Nanobody variants against an IPT/TIG domain-containing protein

The target was an IPT/TIG domain-containing protein from Streptomycetaceae.

Target sequence: MSLHIDSIEPPQGEEGQQWVTLRGELDQVTTVCWGDAELSAKDWYEETYPDGHTELDVTVPAGRGTVHVVAFGGGEKSNDVEFTYV

Starting nanobody sequence: QWQLVESGGGLVQAGGSLRLSCTASGRGASLGFMGWYRQTAGNEREWVAFIAKSGTTYYADSVKGRFTISRDNAKNTVYLQMNSLKPEDTAVYYCARYDLPGGDSDYYLYWGQGTPVTVSS

Every structure and outcome here reflects a computed view of the interface, and none was measured in a lab.

The first variant changed A to L at binder position 52 in CDR2 (numbered sequentially along the chain). The alanine had packed against target E38. With the starting design as the baseline, the replacement lowered predicted affinity and was dropped. The variant could not be placed reliably on the target, so its contacts were unknown. Leucine may have been too bulky for the space beside the glutamate.

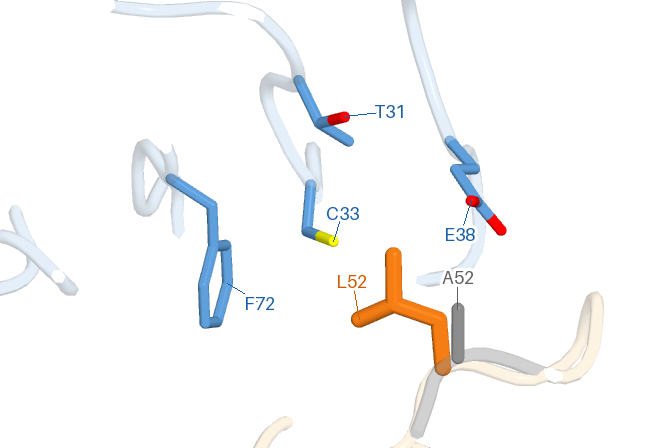
A to L at position 52, with the old side chain in gray, the new one in orange, and target T31, C33, E38 and F72 in blue. The close-ups each come from a single predicted structure, whose polar contacts are dashed; the text goes by what most predictions agree on, which may be fewer bonds.

Next came K to Y at position 53 in CDR2, where the lysine had formed a salt bridge with target D36. Under this replacement, predicted affinity moved downward, and the starting design stayed. The modelled pose was too uncertain to read. Tyrosine has no positive charge to pair with the aspartate, which was a plausible cause.

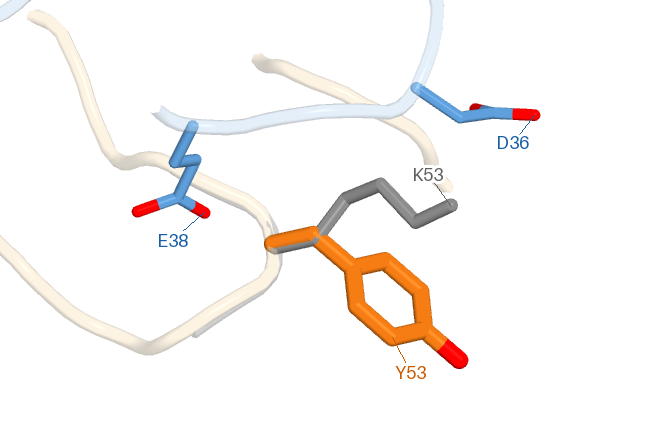
K to Y at position 53, with the variant laid onto the earlier design's pose and target D36 and E38 shown.

In CDR3, P to S at position 101 replaced a proline that had rested on target G35 and D36. The variant showed greatly improved predicted binding and became the best design so far. Serine still packed on target G35 and now hydrogen-bonded to D36, while binder Y58 gained a hydrogen bond to the backbone of target T31. A small hydroxyl probably suited the aspartate better than a nonpolar ring, and a freer loop backbone may also have helped.

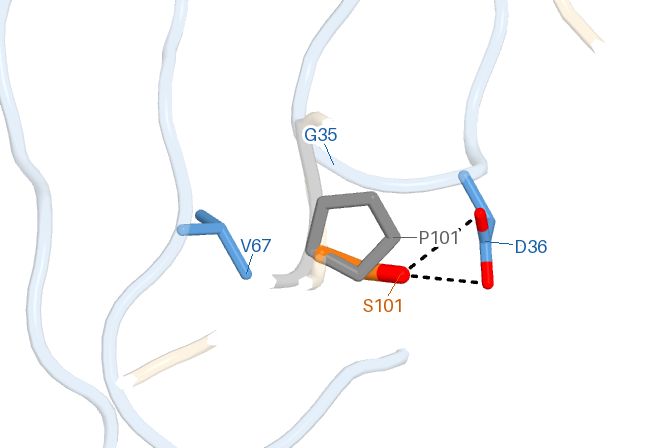
P to S at position 101, with target G35, D36 and V67.

With binder S101 in place, the next variant changed Y to D at position 107 in CDR3. The tyrosine had made no consistent contact with the target. Predicted target engagement improved relative to the best design so far, and the replacement was carried forward. Aspartate made no consistent contact either, but binder Y98 now packed against target F72. The benefit may have been indirect, through the way the loop settled.

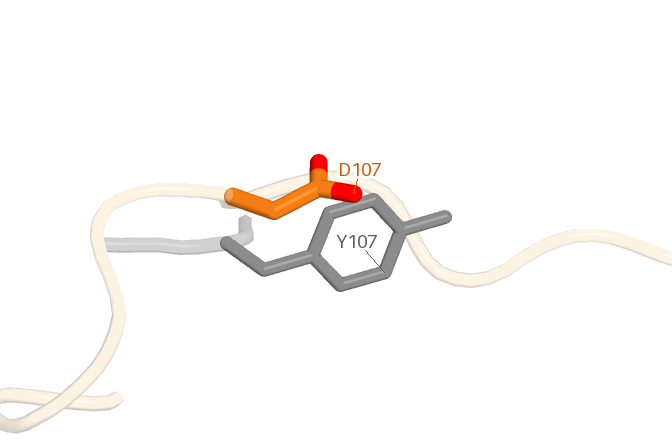
Y to D at position 107, with no target residue near enough to draw.

Y to D at position 98 in CDR3 replaced the ring that lay against target F72 and K77. Taking the best design so far as the baseline, this sharply lowered predicted affinity and was not kept. The new aspartate sat near the like charge of target D80. Binder F50 gained packing on target K77 but left C33, and binder L100 reached target V70. Binder F33 lost target E38, and binder K53 lost a hydrogen bond to the backbone of target D36. Charge repulsion and the missing ring probably both contributed.

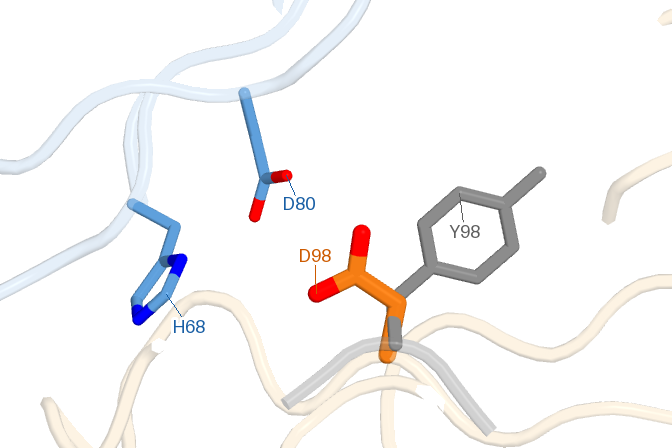
Y to D at position 98, with the old binder laid onto the new pose and target H68 and D80 shown.

Y to I at position 98 put an uncharged, branched side chain in place of the same tyrosine on target F72 and K77. Predicted affinity moved steeply downward, so tyrosine stayed. Isoleucine found no lasting target contact. The backbone of binder S105 gained a hydrogen bond to target E82, but binder K53 lost its bond to the target D36 backbone, and binder Y58 lost those to target T30 and the T31 backbone. Since a neutral replacement also fared badly, the reach and flat surface of the ring seemed to matter.

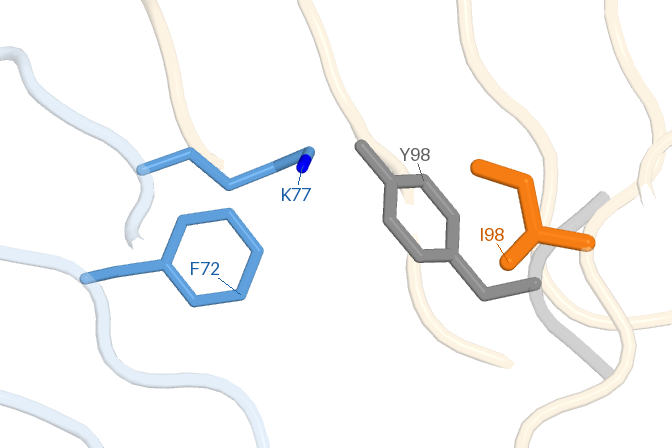
Y to I at position 98, with target F72 and K77.

D to V at position 106 in CDR3 removed a negative charge that had sat near target E82, also negative. The variant showed essentially unchanged predicted binding and was not adopted. Valine only grazed target H68. The hydrogen bonds from binder K53 to the target D36 backbone and from the binder S54 backbone to target E38 disappeared. Any relief from repulsion may have been small or offset by these losses.

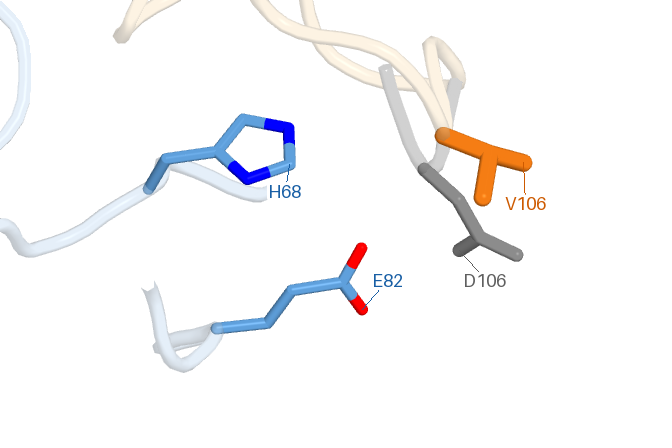
D to V at position 106, with target H68 and E82.

In CDR1, F to M at position 33 replaced a ring that had covered target C33, D36 and E38. Modelled engagement was reduced relative to the best design so far, and phenylalanine was retained. Methionine packed only on target C33, and binder K53, S54 and Y58 lost hydrogen bonds involving backbone atoms. A flexible chain probably could not cover this patch as a flat ring did.

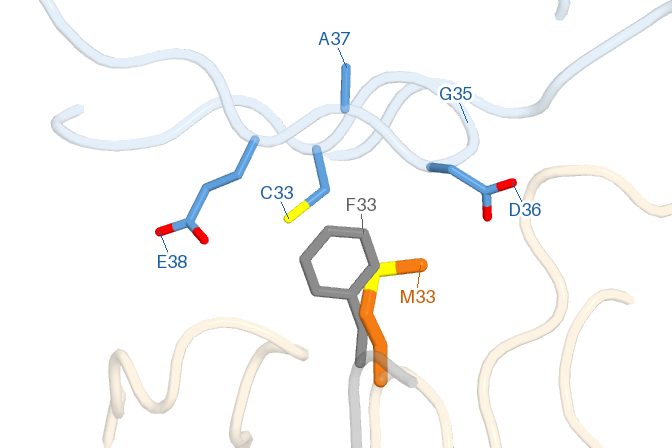
F to M at position 33, with target C33, G35, D36, A37 and E38.

The next replacement was L to F at position 100 in CDR3. Leucine had packed on target C33, G35 and H68, with a main-chain hydrogen bond to the H68 backbone. Against the best design so far, the change lowered predicted affinity by a large margin and was dropped. Phenylalanine kept those contacts and added target V70. However, binder Y98 came off target F72, and binder K53 and Y58 lost their bonds to the target backbone. The larger ring may have fitted only by displacing its neighbors.

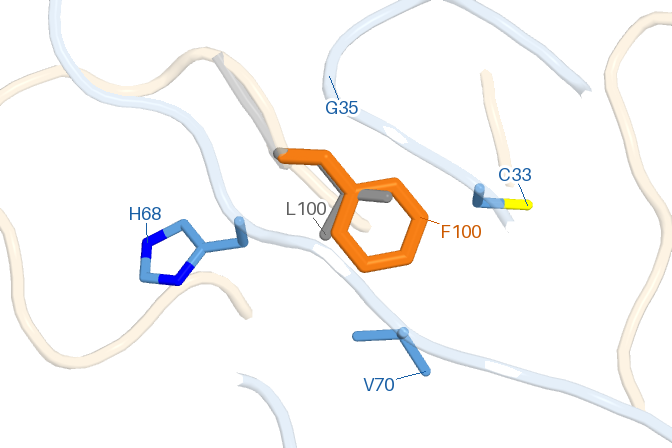
L to F at position 100, with target C33, G35, H68 and V70.

F to Y at position 33 added a hydroxyl to the ring lying on target C33, D36 and E38. Under this replacement, computed affinity fell, and phenylalanine stayed. Tyrosine packed on target C33 and D36 and hydrogen-bonded to the backbone of G35 and D36, but no longer packed on E38. Binder K53 and Y58 also lost hydrogen bonds. The new bonds apparently did not repay the cost of fitting a polar group into this patch.

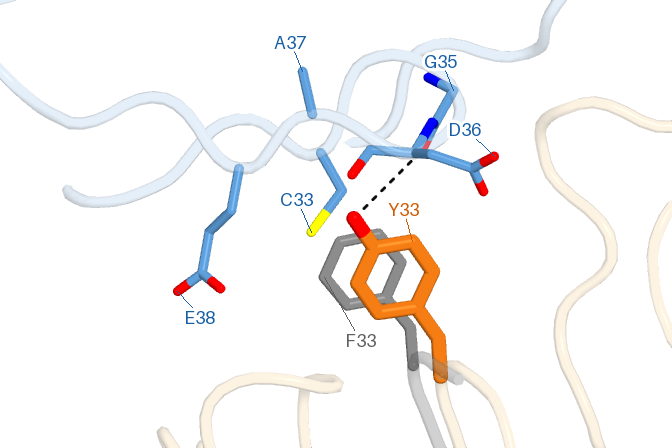
F to Y at position 33, with target C33, G35, D36, A37 and E38.

F to H at position 33 put a smaller, more polar ring where phenylalanine had met target C33, D36 and E38. The variant showed greatly reduced predicted binding and was set aside. Histidine only brushed target C33, G35 and D36. Binder K53 and Y58 lost their bonds to the target backbone, and Y58 also left target G73. Taken together, the variants here suggested a need for a ring that was both broad and nonpolar.

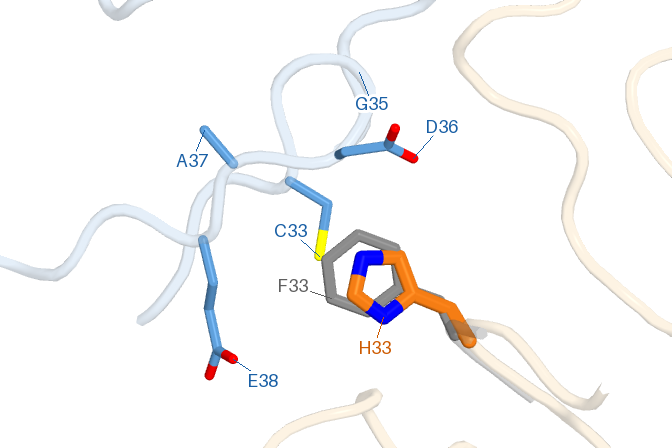
F to H at position 33, with target C33, G35, D36, A37 and E38.

G to L at position 103 in CDR3 added a side chain where the glycine backbone had hydrogen-bonded to the backbone of target T66. Predicted engagement was weaker than for the best design so far, so glycine remained. Leucine made only marginal contact with target T66, and the backbone bond was gone. Binder D106 no longer sat near target E82, suggesting that the bulky side chain had shifted the loop.

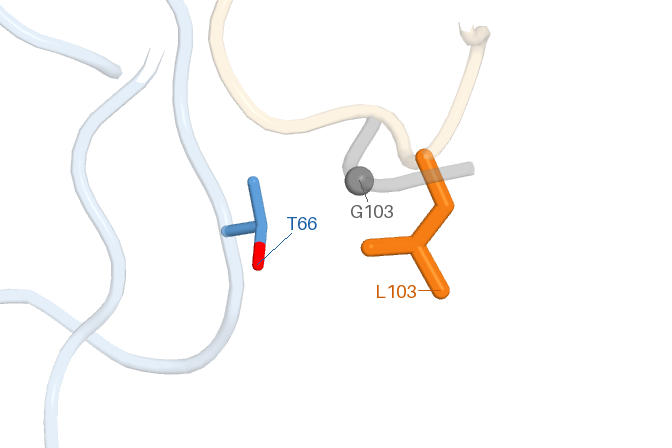
G to L at position 103, with target T66.

In CDR2, the next variant changed Y to H at position 58. Tyrosine had hydrogen-bonded to target T30 and T31, including the T31 backbone, and packed on T31, F72 and G73. With the best design so far as the baseline, the replacement greatly raised predicted affinity and was carried forward with binder S101 and D107. Histidine kept a hydrogen bond to target T31 and packing on T31 and F72. Binder F33 gained target A37 and binder Y108 gained packing on target K77, although the binder S54 backbone lost its bond to target E38. The smaller ring touched less, but may have let the rest of the binder seat more closely.

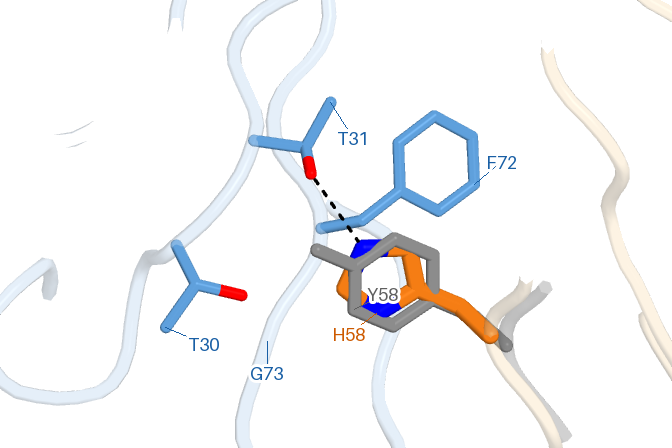
Y to H at position 58, with target T30, T31, F72 and G73.

L to T at position 100 put a shorter, polar residue where leucine had packed on target C33, G35 and H68. Predicted affinity moved downward, and leucine was kept. Threonine preserved the backbone bond with target H68, packed on G35 and hydrogen-bonded to its backbone, but gave up packing on C33 and H68. Binder Y108 also stopped packing on target K77. Along with the phenylalanine result, this pointed to a preference for a medium-sized hydrophobic side chain.

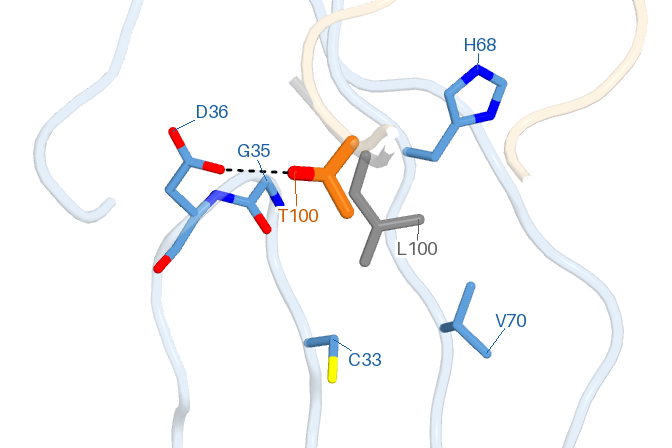
L to T at position 100, with target C33, G35, D36, H68 and V70.

H to M at position 58 replaced the ring that hydrogen-bonded to target T31 and lay against T31 and F72. The variant showed reduced predicted binding, so histidine stayed. Methionine touched only target F72, and the packing of binder F33 on target A37 and binder Y108 on target K77 was lost. The advantage of histidine therefore seemed to lie in combining a compact shape with a polar contact.

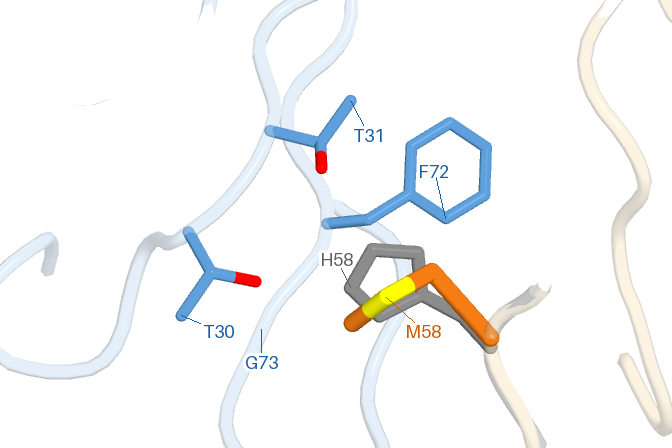
H to M at position 58, with target T30, T31, F72 and G73.

G to D at position 103 introduced a charge at the glycine that bonded to the backbone of target T66. Predicted engagement was comparable to that of the best design so far, which was retained. Aspartate just skimmed target T66, without the backbone bond, and other contacts were unchanged. That bond appeared to be dispensable.

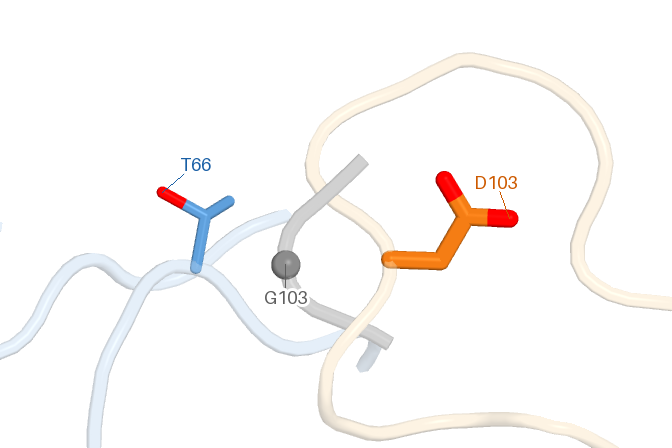
G to D at position 103, with target T66.

D to E at position 104 in CDR3 lengthened an acidic side chain that had lightly touched target H68. The replacement kept predicted affinity near the level of the best design so far and was not taken up. Glutamate had no persistent target contact, so this side chain probably contributed little in either form.

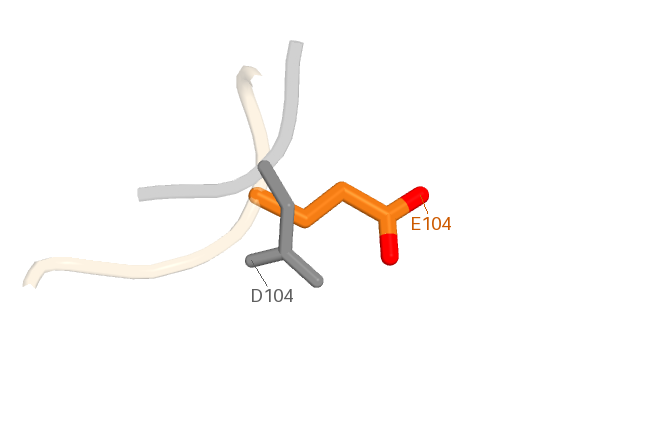
D to E at position 104, with no target residue near enough to draw.

G to A at position 103 added a methyl group to the residue paired with the backbone of target T66. Under this replacement, predicted affinity hardly moved, and glycine stayed. Alanine made glancing contact with target T66 and H68. The backbone bond was lost, as was the packing of binder Y108 on target K77. With alanine and aspartate both tolerated, the penalty for leucine more likely came from its hydrophobic bulk than from the missing bond.

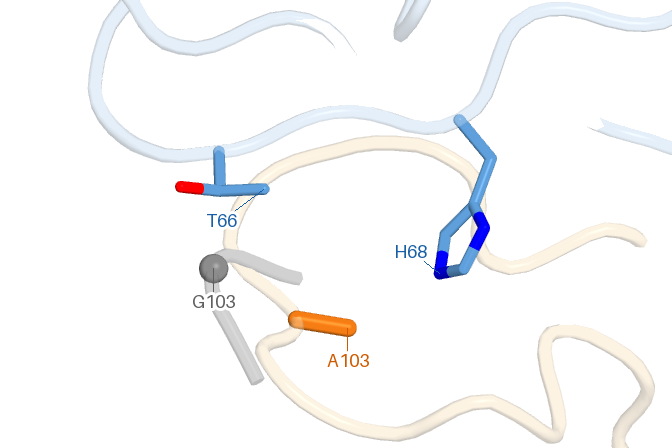
G to A at position 103, with target T66 and H68.

F to Y at position 50 in CDR2 added a hydroxyl to a ring that packed against target C33 and F72. The variant showed much weaker predicted binding and was dropped. Tyrosine kept the same partners, while binder Y108 lost its packing on target K77. That loss had been tolerated in the previous variant, so the contacts did not explain the size of the drop. Burying a hydroxyl without a partner was one possible cause.

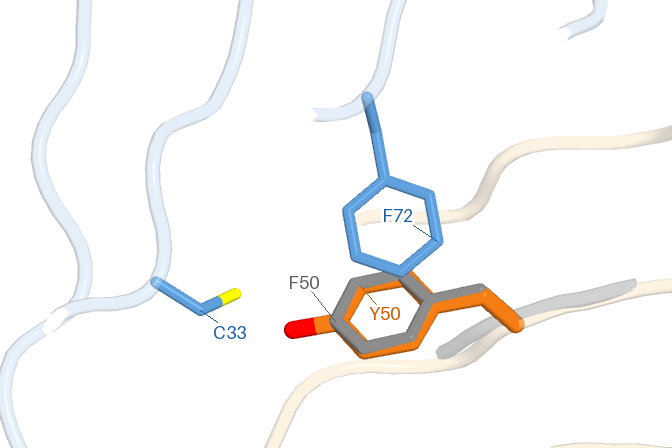
F to Y at position 50, with target C33 and F72.

The best design overall carried Y to H at position 58, P to S at position 101 and Y to D at position 107. Its predicted binding was far better than that of the starting design, and its interface was modelled with confidence.

Final sequence: QWQLVESGGGLVQAGGSLRLSCTASGRGASLGFMGWYRQTAGNEREWVAFIAKSGTTHYADSVKGRFTISRDNAKNTVYLQMNSLKPEDTAVYYCARYDLSGGDSDDYLYWGQGTPVTVSS

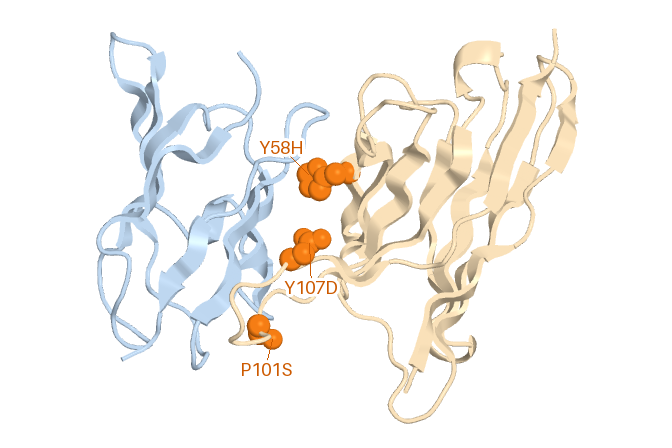
The whole final complex, with the target in pale blue, the binder in pale orange and the side chains that differ from the start as orange spheres.

For this target, the predictions favored closely fitted hydrophobic and aromatic side chains over the strand residues C33, H68 and F72. On the binder, that meant phenylalanine at positions 33 and 50, leucine at 100, and a tyrosine at 98 long enough to reach target F72 and K77. Binder Y37, W47 and Y108 also gathered around target K77, with W47 extending to target F72 and Y108 to target H68, V70 and D80, but these positions were never varied.

Around that core, the predictions favored polar residues matched to their neighbors: a compact histidine at binder position 58 for target T31, and serine at 101 and lysine at 53 for target D36. Binder S54 and T56, also unvaried, offered hydrogen bonds to target E38, and a small alanine was preferred to leucine at nearby binder position 52. Aspartate was favored over tyrosine at binder position 107 despite making no steady contact, while 103, 104 and 106 tolerated some change without gain.

The predictions argued against extra hydrophobic bulk at binder positions 52, 100 and 103, polar groups at 33, 50 and 100, and removal of the rings at 33, 58 and 98 or the charge at 53. They favored side chains that fitted without disturbing their neighbors, even over those that made more contacts of their own.